# A Nanobody Against the Helix and Tail of a DUF4406 Protein

## The surface to be covered

The target is a DUF4406 domain-containing protein from Lentisphaerota, and the binder is a nanobody. The chosen site poses a mixed problem. Helical residues Pro27, Ala31, Val32 and Phe35 offer a greasy surface, but Lys28, Lys34, Glu38 and Glu114 put charge around it. Beside them runs a tail, Leu117 to Pro119, whose backbone can hydrogen-bond. A binder has to bury the grease without stranding polar groups.

All structures here are modelled, and binding effects are judged in silico from a model's view of the interface; nothing has been measured. Numbering is sequential along each chain, not an antibody scheme.

Target sequence: MKKPLFSKKDIVYIAGPVRGIPKKNAPKFLAVEKFLVETYGCKVLNPVRITDPHVARCHKGRKGKALQREYARHDIDLVFKSTAIFMMSGWDPSVGATAEYYLSRWLMLKIVHEYQLVP

Starting nanobody: QVQLVESGGGLVQTGDSLRLSCAASGRYFSLRSLGWFRQAPGKERELVAAISGIDGSTYYADFAKGRFTISRDNAKNMLYLRMSSLKPEDTAVYYCAAGGLFNTNWGEKSFNYWGQGTQVTVSS

A model of the two together, with the target as the first chain:
Amino acid sequence: MKKPLFSKKDIVYIAGPVRGIPKKNAPKFLAVEKFLVETYGCKVLNPVRITDPHVARCHKGRKGKALQREYARHDIDLVFKSTAIFMMSGWDPSVGATAEYYLSRWLMLKIVHEYQLVP
Amino acid sequence: QVQLVESGGGLVQTGDSLRLSCAASGRYFSLRSLGWFRQAPGKERELVAAISGIDGSTYYADFAKGRFTISRDNAKNMLYLRMSSLKPEDTAVYYCAAGGLFNTNWGEKSFNYWGQGTQVTVSS
Repeated sequence: MKKPLFSKKDIVYIAGPVRGIPKKNAPKFLAVEKFLVETYGCKVLNPVRITDPHVARCHKGRKGKALQREYARHDIDLVFKSTAIFMMSGWDPSVGATAEYYLSRWLMLKIVHEYQLVP
Repeated sequence: QVQLVESGGGLVQTGDSLRLSCAASGRYFSLRSLGWFRQAPGKERELVAAISGIDGSTYYADFAKGRFTISRDNAKNMLYLRMSSLKPEDTAVYYCAAGGLFNTNWGEKSFNYWGQGTQVTVSS
């Protein structure tokens, strides 16, 4: 039997492309979350869910670079809280996902790619 | 692994309607894109219709638009194809297919699991 990619003790951040995709690709991020929780019983930190009240309030009052930095801060904080990162297909062209990937390497997180899933 | 079993095929007359069913077993049915393909004798297998596992959006080949409806029931692990206004040209073996997780490509190679097929024959 092959070792499972994640365990119940994992906290998994989901990274993937957002820009240029309908609904900012939220449906796929949510589908991946559902799959990970049901398959491995792990916790998921999903960047499409704004759970920090500060970031949620800032969203309503900010535009441009200031807003982008608050989203980036939120996402980076989630990566720091994670034990693993799941890389959705198509992540390489995404500046944000690429940054999260290399941060995850720096933090020595477990890195799992979508192509590693059994079809 | 996924197993797929088609049913509902048969011999019908031009103008009739027919509903094909596909019973699926295996994990993650609700997260898989599903499709119906068909193959007439001597021809390549072609897409009839597909439905996304991510958001439920549907796609139809040009010949199927307005005549065929794809739908799914995730609670029962069932995929359906309602065919109306059938023509002799629709005569083929119809296959149920399931894609890999998070698949959004409708090409034949993007579907990993296939049923054995059910024959639909439309007489003049």

## CDR2 at Pro27 and Lys28

The first variant is I54P, in the binder's CDR2. It is predicted to bind far less strongly than the starting nanobody, which remains the working design. The original Ile54 rests against the target's Pro27 and Lys28; with proline, the modelled placement is too uncertain to read. Proline restricts the backbone, which may unsettle this loop.

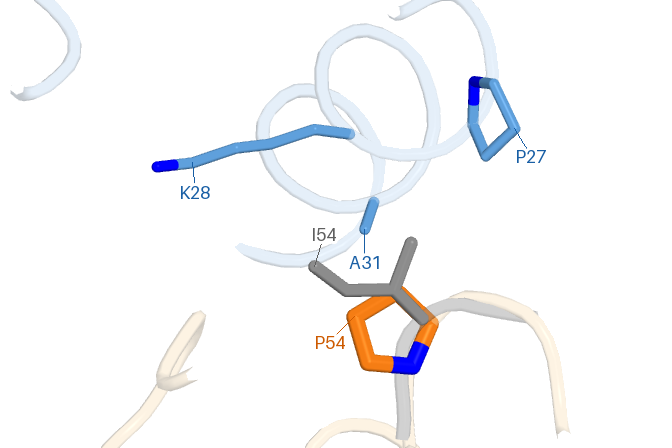
The I54P swap laid onto the earlier design's pose, with the old side chain gray, the new one orange, and the target's Pro27, Lys28 and Ala31 blue. Dashes in these pictures mark polar contacts in a single prediction; the text counts only contacts that most of the models share.

The next variant, I54V, changes the same residue. If it goes ahead, the working design will probably be matched as a binder, so nothing is carried forward. Val54 still touches Pro27 and Lys28, although the binder's Tyr28 loses its packing on the target's Thr39. Valine is slightly smaller but equally nonpolar, which may be why little changes.

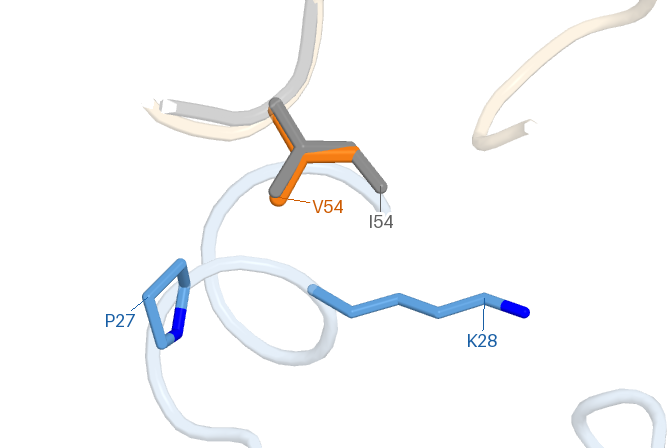
The I54V swap beside the target's Pro27 and Lys28.

## CDR1 and CDR3 between Phe35 and Pro119

Now two swaps come together: R32I in CDR1 and F102L in CDR3. Looking at the pair, the predicted binding verdict is strongly unfavorable, and the working design stands. The side chain of Arg32 hydrogen-bonds to the backbone of the target's Pro119, while Phe102 covers Lys28, Ala31, Val32, Phe35, Glu114 and Leu117. Neither replacement has a dependable modelled position. Isoleucine cannot hydrogen-bond through its side chain and leucine has no ring, but the pair does not show which loss matters more.

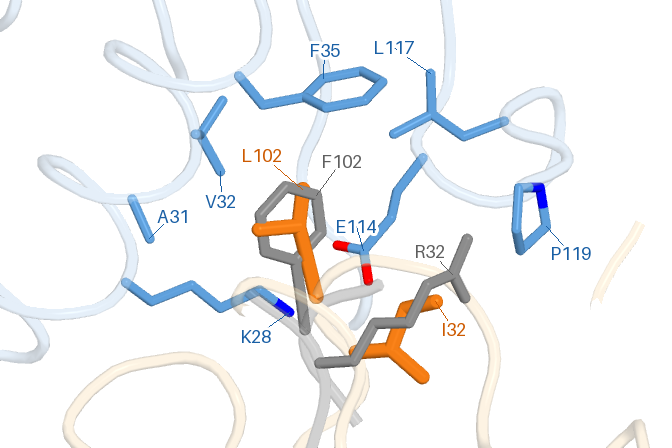
The F102L and R32I swaps, with the target's Lys28, Ala31, Val32, Phe35, Glu114, Leu117 and Pro119.

L101S is a single swap in CDR3. The annotation would read: probably a much worse binder, not kept. Leu101 packs on the target's Phe35, and the model cannot settle where Ser101 goes. A small, polar serine is likely a poor partner for that aromatic ring.

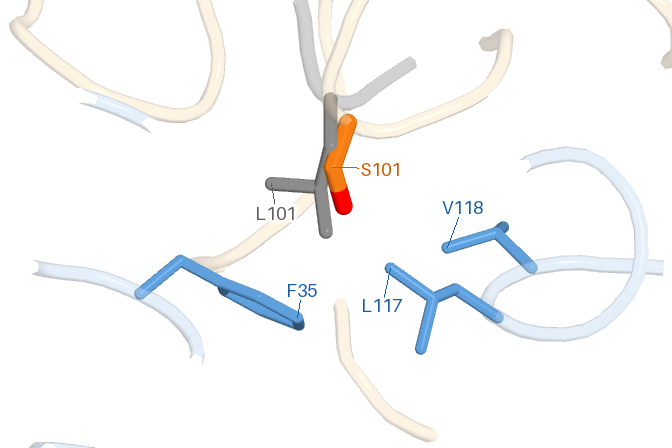
The L101S swap near the target's Phe35, Leu117 and Val118.

The following variant joins R27K and R32Y, both in CDR1. Per the model, the pair probably impairs recognition of the target severely, and the working design is unchanged. Arg27 only grazes Thr39, whereas Arg32 holds the Pro119 backbone; both new side chains are left without a reliable placement. Tyrosine lacks arginine's positive charge, a possible factor, though the two swaps are not separated.

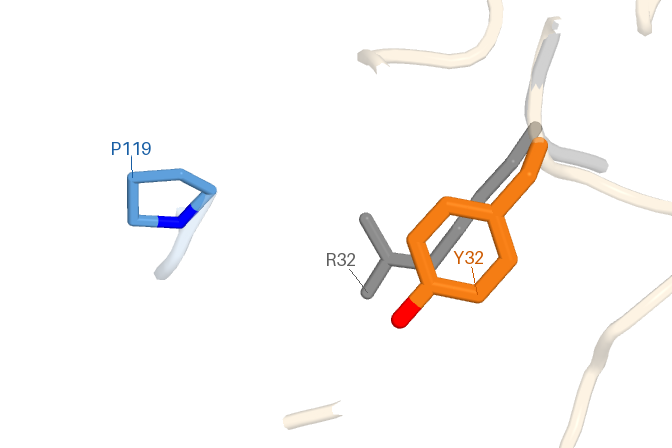
The R32Y swap laid onto the earlier design's pose, with the target's Pro119.

Three swaps follow: R32M in CDR1, I54V in CDR2 and Y113R in CDR3. This variant is predicted to bind less strongly than the working design, which is retained. Arg32 and Tyr113 both use their side chains to hydrogen-bond to the Pro119 backbone, and none of the three new residues is placed with confidence. Since I54V alone was predicted neutral, the trouble more likely involves the other two, but they cannot be told apart.

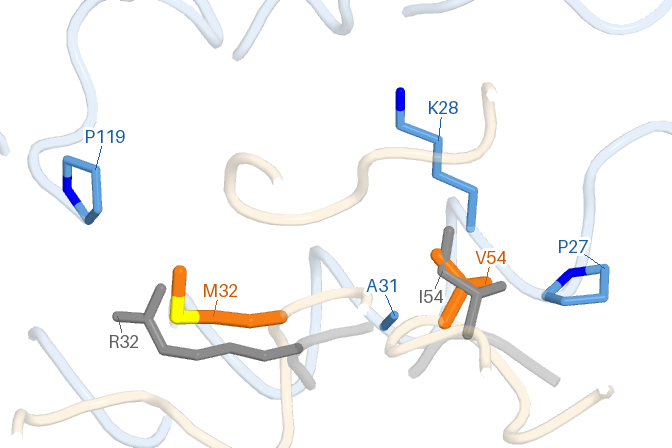
The I54V and R32M swaps, with the target's Pro27, Lys28, Ala31 and Pro119.

Another triple combines R32M with two CDR3 swaps, G99A and L101F. If it goes ahead, the working design will probably remain much the better binder, so it stays. Gly99 has no lasting contact with the target, while Arg32 holds Pro119 and Leu101 packs on Phe35. The new positions are all unclear. Methionine's uncharged side chain cannot replace arginine's hydrogen bond, though L101F may also contribute.

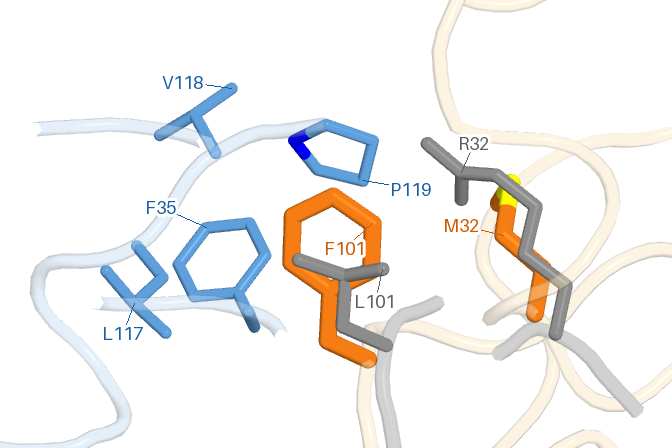
The L101F and R32M swaps, with the target's Phe35, Leu117, Val118 and Pro119.

## The start of CDR1, beside Phe35 and Thr39

Y28L is a single swap early in CDR1. Looking at it, the predicted binding verdict is favorable, and Leu28 joins the working design. Tyr28 packs on the target's Phe35 and Thr39 and hydrogen-bonds to Thr39; Leu28 keeps only Phe35. The nonpolar contact may suit this spot better, with the Thr39 bond apparently dispensable.

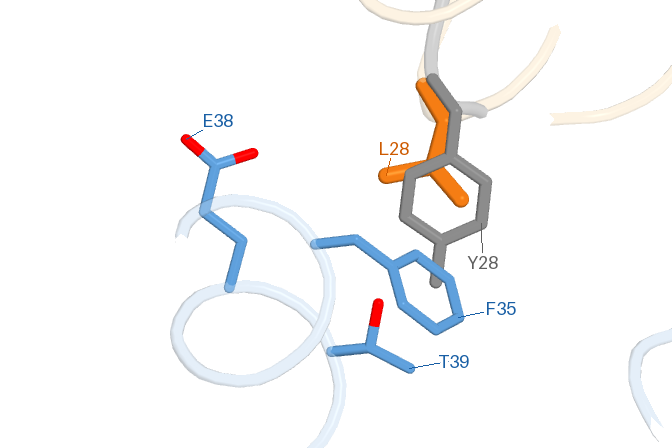
The Y28L swap beside the target's Phe35, Glu38 and Thr39.

## The Pro119 end of the site

G100R, in CDR3, is tried on the updated design. The annotation here: probably a worse binder, not carried forward. Gly100 hardly meets Pro119, whereas Arg100 packs on it, and the binder's Tyr113 gains packing there too. The contacts therefore grow while the prediction falls, and they do not explain why.

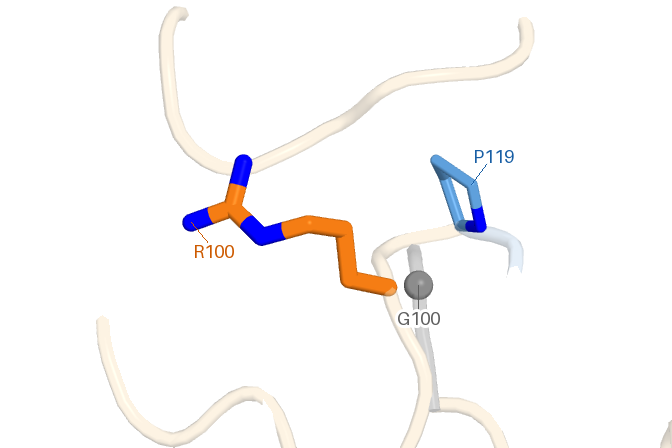
The G100R swap beside the target's Pro119.

R32F tests the CDR1 arginine by itself. Per the model, it probably impairs recognition of the target greatly, and Arg32 stays. Phe32 has no trustworthy placement near Pro119. Phenylalanine supplies bulk but no side-chain hydrogen bond, which likely explains at least part of the loss.

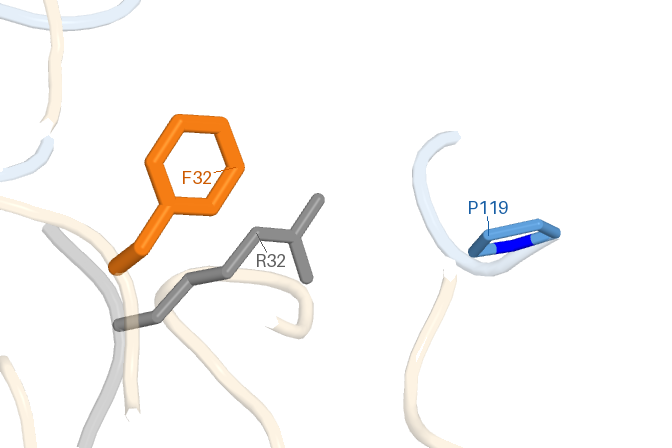
The R32F swap beside the target's Pro119.

S30D and R32H, both in CDR1, come next as a pair. The variant is predicted to bind far less strongly, and the working design is kept. Ser30 just brushes the target's Lys34, while Arg32 bonds to the Pro119 backbone; the model gives neither replacement a firm position. Histidine is shorter than arginine and may not replace it, but the effect of S30D is not isolated.

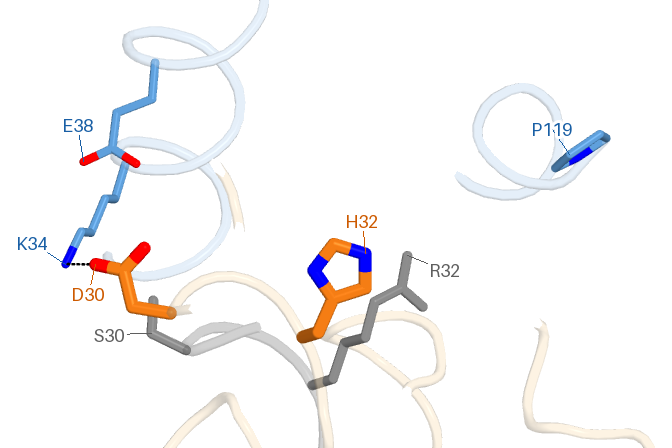
The S30D and R32H swaps, with the target's Lys34, Glu38 and Pro119.

Y113D changes only the CDR3 tyrosine. If it goes ahead, the working design will probably be the better binder, so Tyr113 is retained. Tyr113 hydrogen-bonds to the Pro119 backbone; Asp113 makes no lasting contact with the target. The smaller, negatively charged side chain appears unable to stand in for tyrosine.

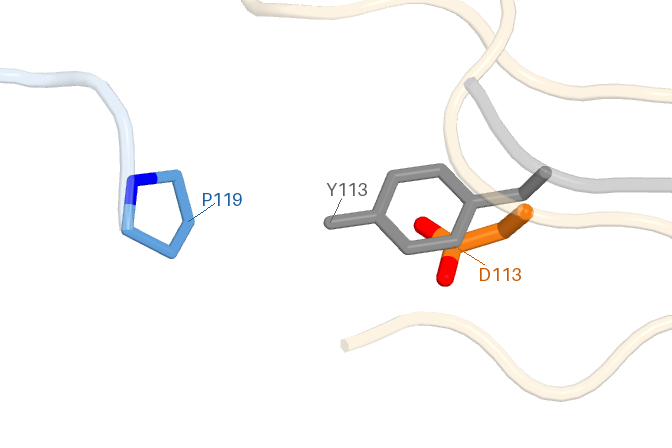
The Y113D swap beside the target's Pro119.

G100A, F102I and Y113K form a triple within CDR3. Looking at them together, the predicted binding verdict is strongly unfavorable, and none is adopted. Phe102 has the broadest contact with the target and Tyr113 holds Pro119, while Gly100 contributes little. All three replacements are poorly resolved in the model. Losing two aromatic side chains is a plausible cause, but the shares are unknown.

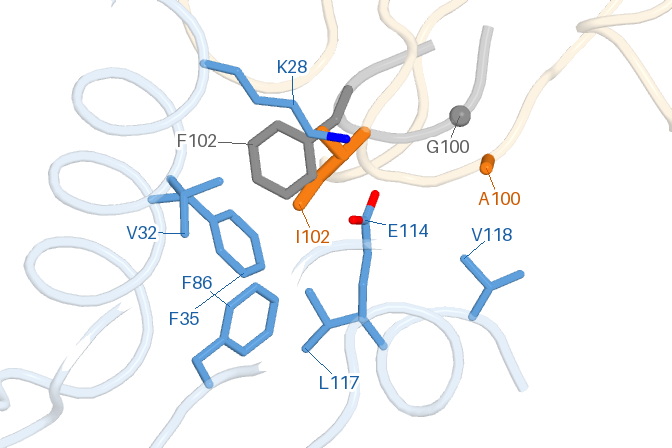
The F102I and G100A swaps, with the target's Lys28, Val32, Phe35, Phe86, Glu114, Leu117 and Val118.

## Across the helix and along CDR3

The next variant carries L31F in CDR1, I54V in CDR2 and G100R in CDR3. Its annotation: probably a better binder, with all three swaps entering the working design. Phe31 keeps Leu31's contacts with Lys34 and Phe35 but gives up Ala31. Val54 holds Pro27 and Lys28, Arg100 has no lasting contact, and the binder's Leu101 gains Leu117. A larger aromatic at position 31 may help cover the helix, but the gain belongs to the trio.

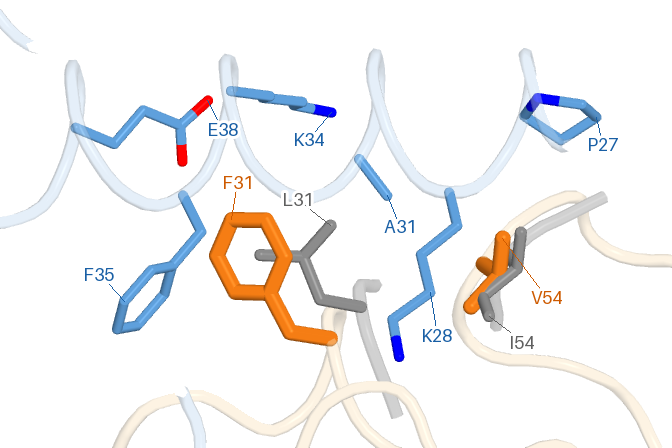
The L31F and I54V swaps, with the target's Pro27, Lys28, Ala31, Lys34, Phe35 and Glu38.

F31I in CDR1 and L101M in CDR3 are then paired. Per the model, they probably impair recognition of the target badly, and the working design is untouched. Ile31 retains Phe35 but loses Lys34, while Met101 keeps both Phe35 and Leu117. Loss of the aromatic ring at position 31 may matter, yet the contacts hardly account for so large a drop.

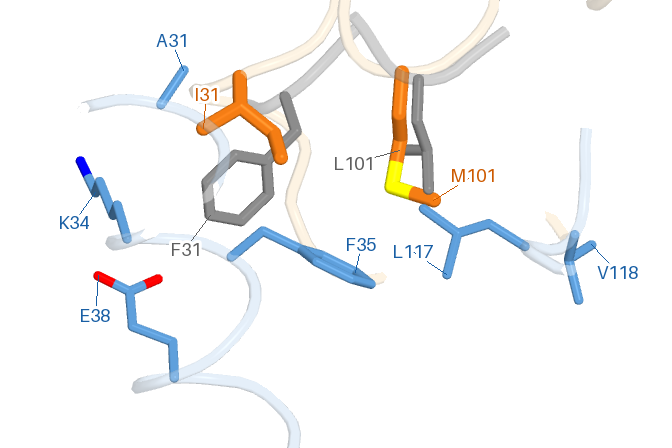
The L101M and F31I swaps, with the target's Ala31, Lys34, Phe35, Glu38, Leu117 and Val118.

N112V sits late in CDR3. The variant is predicted to bind more strongly, and Val112 enters the working design. Neither Asn112 nor Val112 has a lasting contact with the target, so the interface offers no explanation; an effect within the binder is possible but unshown.

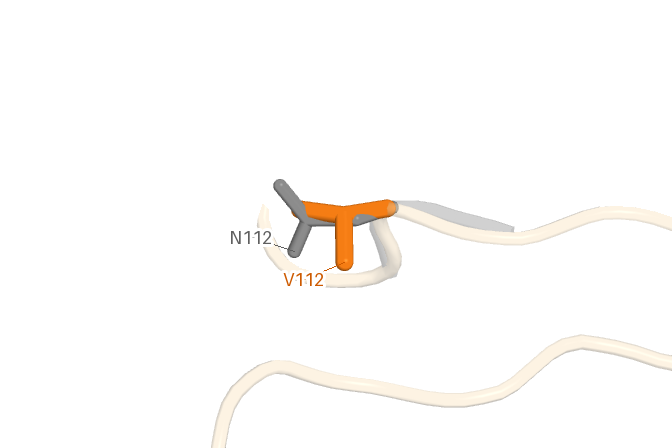
The N112V swap, with no target residue close enough to be drawn.

L28A in CDR1 and L101Y in CDR3 are made together. If they go ahead, the working design will probably be outperformed as a binder, so both are adopted. Ala28 still touches Phe35, and Tyr101 keeps Phe35 and Leu117. Elsewhere, the side chain of Arg100 now hydrogen-bonds to the backbone of the target's Tyr115 and Leu117. Those added bonds may contribute, but the pair leaves the credit shared.

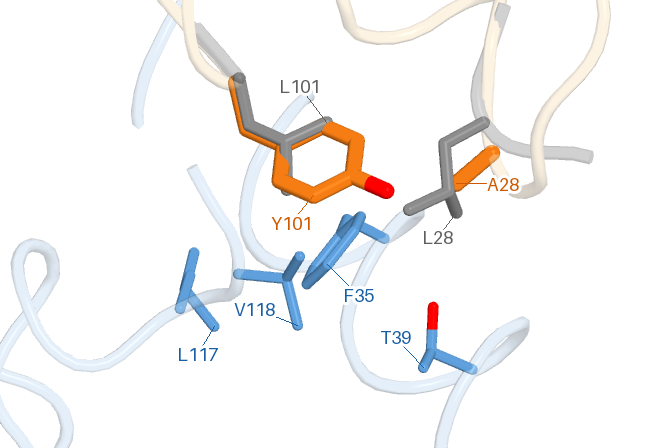
The L101Y and L28A swaps, with the target's Phe35, Thr39, Leu117 and Val118.

## The finished interface

This last variant is the best design overall, predicted to be far better than the starting nanobody. Its modelled interface is confident: Phe31 reaches Lys34, Phe35 and Glu38, Phe102 spans the helix surface, and Arg32, Arg100 and Tyr113 hold the tail.

Final nanobody: QVQLVESGGGLVQTGDSLRLSCAASGRAFSFRSLGWFRQAPGKERELVAAISGVDGSTYYADFAKGRFTISRDNAKNMLYLRMSSLKPEDTAVYYCAAGRYFNTNWGEKSFVYWGQGTQVTVSS

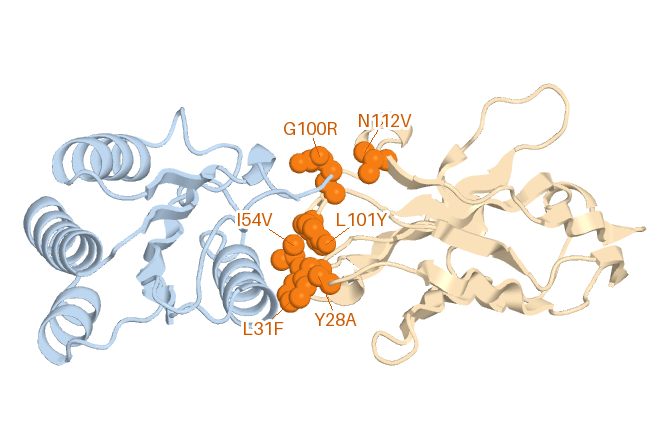
The whole final complex, with the target pale blue, the binder pale orange, and the side chains that differ from the start shown as orange spheres.

## What this target wants from a binder

The predictions most consistently favor keeping Arg32. Every replacement tried there accompanies a predicted loss, and R32F shows a large one by itself. Tyr113 also deserves protection: Y113D alone is unfavorable, while lysine and arginine were tested only in losing combinations. Both side chains address the Pro119 backbone.

Against the helix, Phe102 is best left aromatic, although its replacements were never tested alone. Position 31 seems to suit phenylalanine, again on combined evidence. Position 101 needs more than a small polar serine; tyrosine works in the final pairing, while phenylalanine and methionine appeared only in losing groups. Position 28 favors leucine over tyrosine, and alanine is accepted alongside L101Y.

At position 54, a small branched nonpolar residue is enough to meet Pro27 and Lys28, and proline is best avoided. Arg100 depends on its surroundings: unfavorable alone, it is part of a favorable trio and later bonds to the backbone of Tyr115 and Leu117. Val112 is favored for reasons the contacts do not reveal. For the next design, the predictions favor holding the Arg32, Phe102 and Tyr113 framework and testing the paired swaps separately.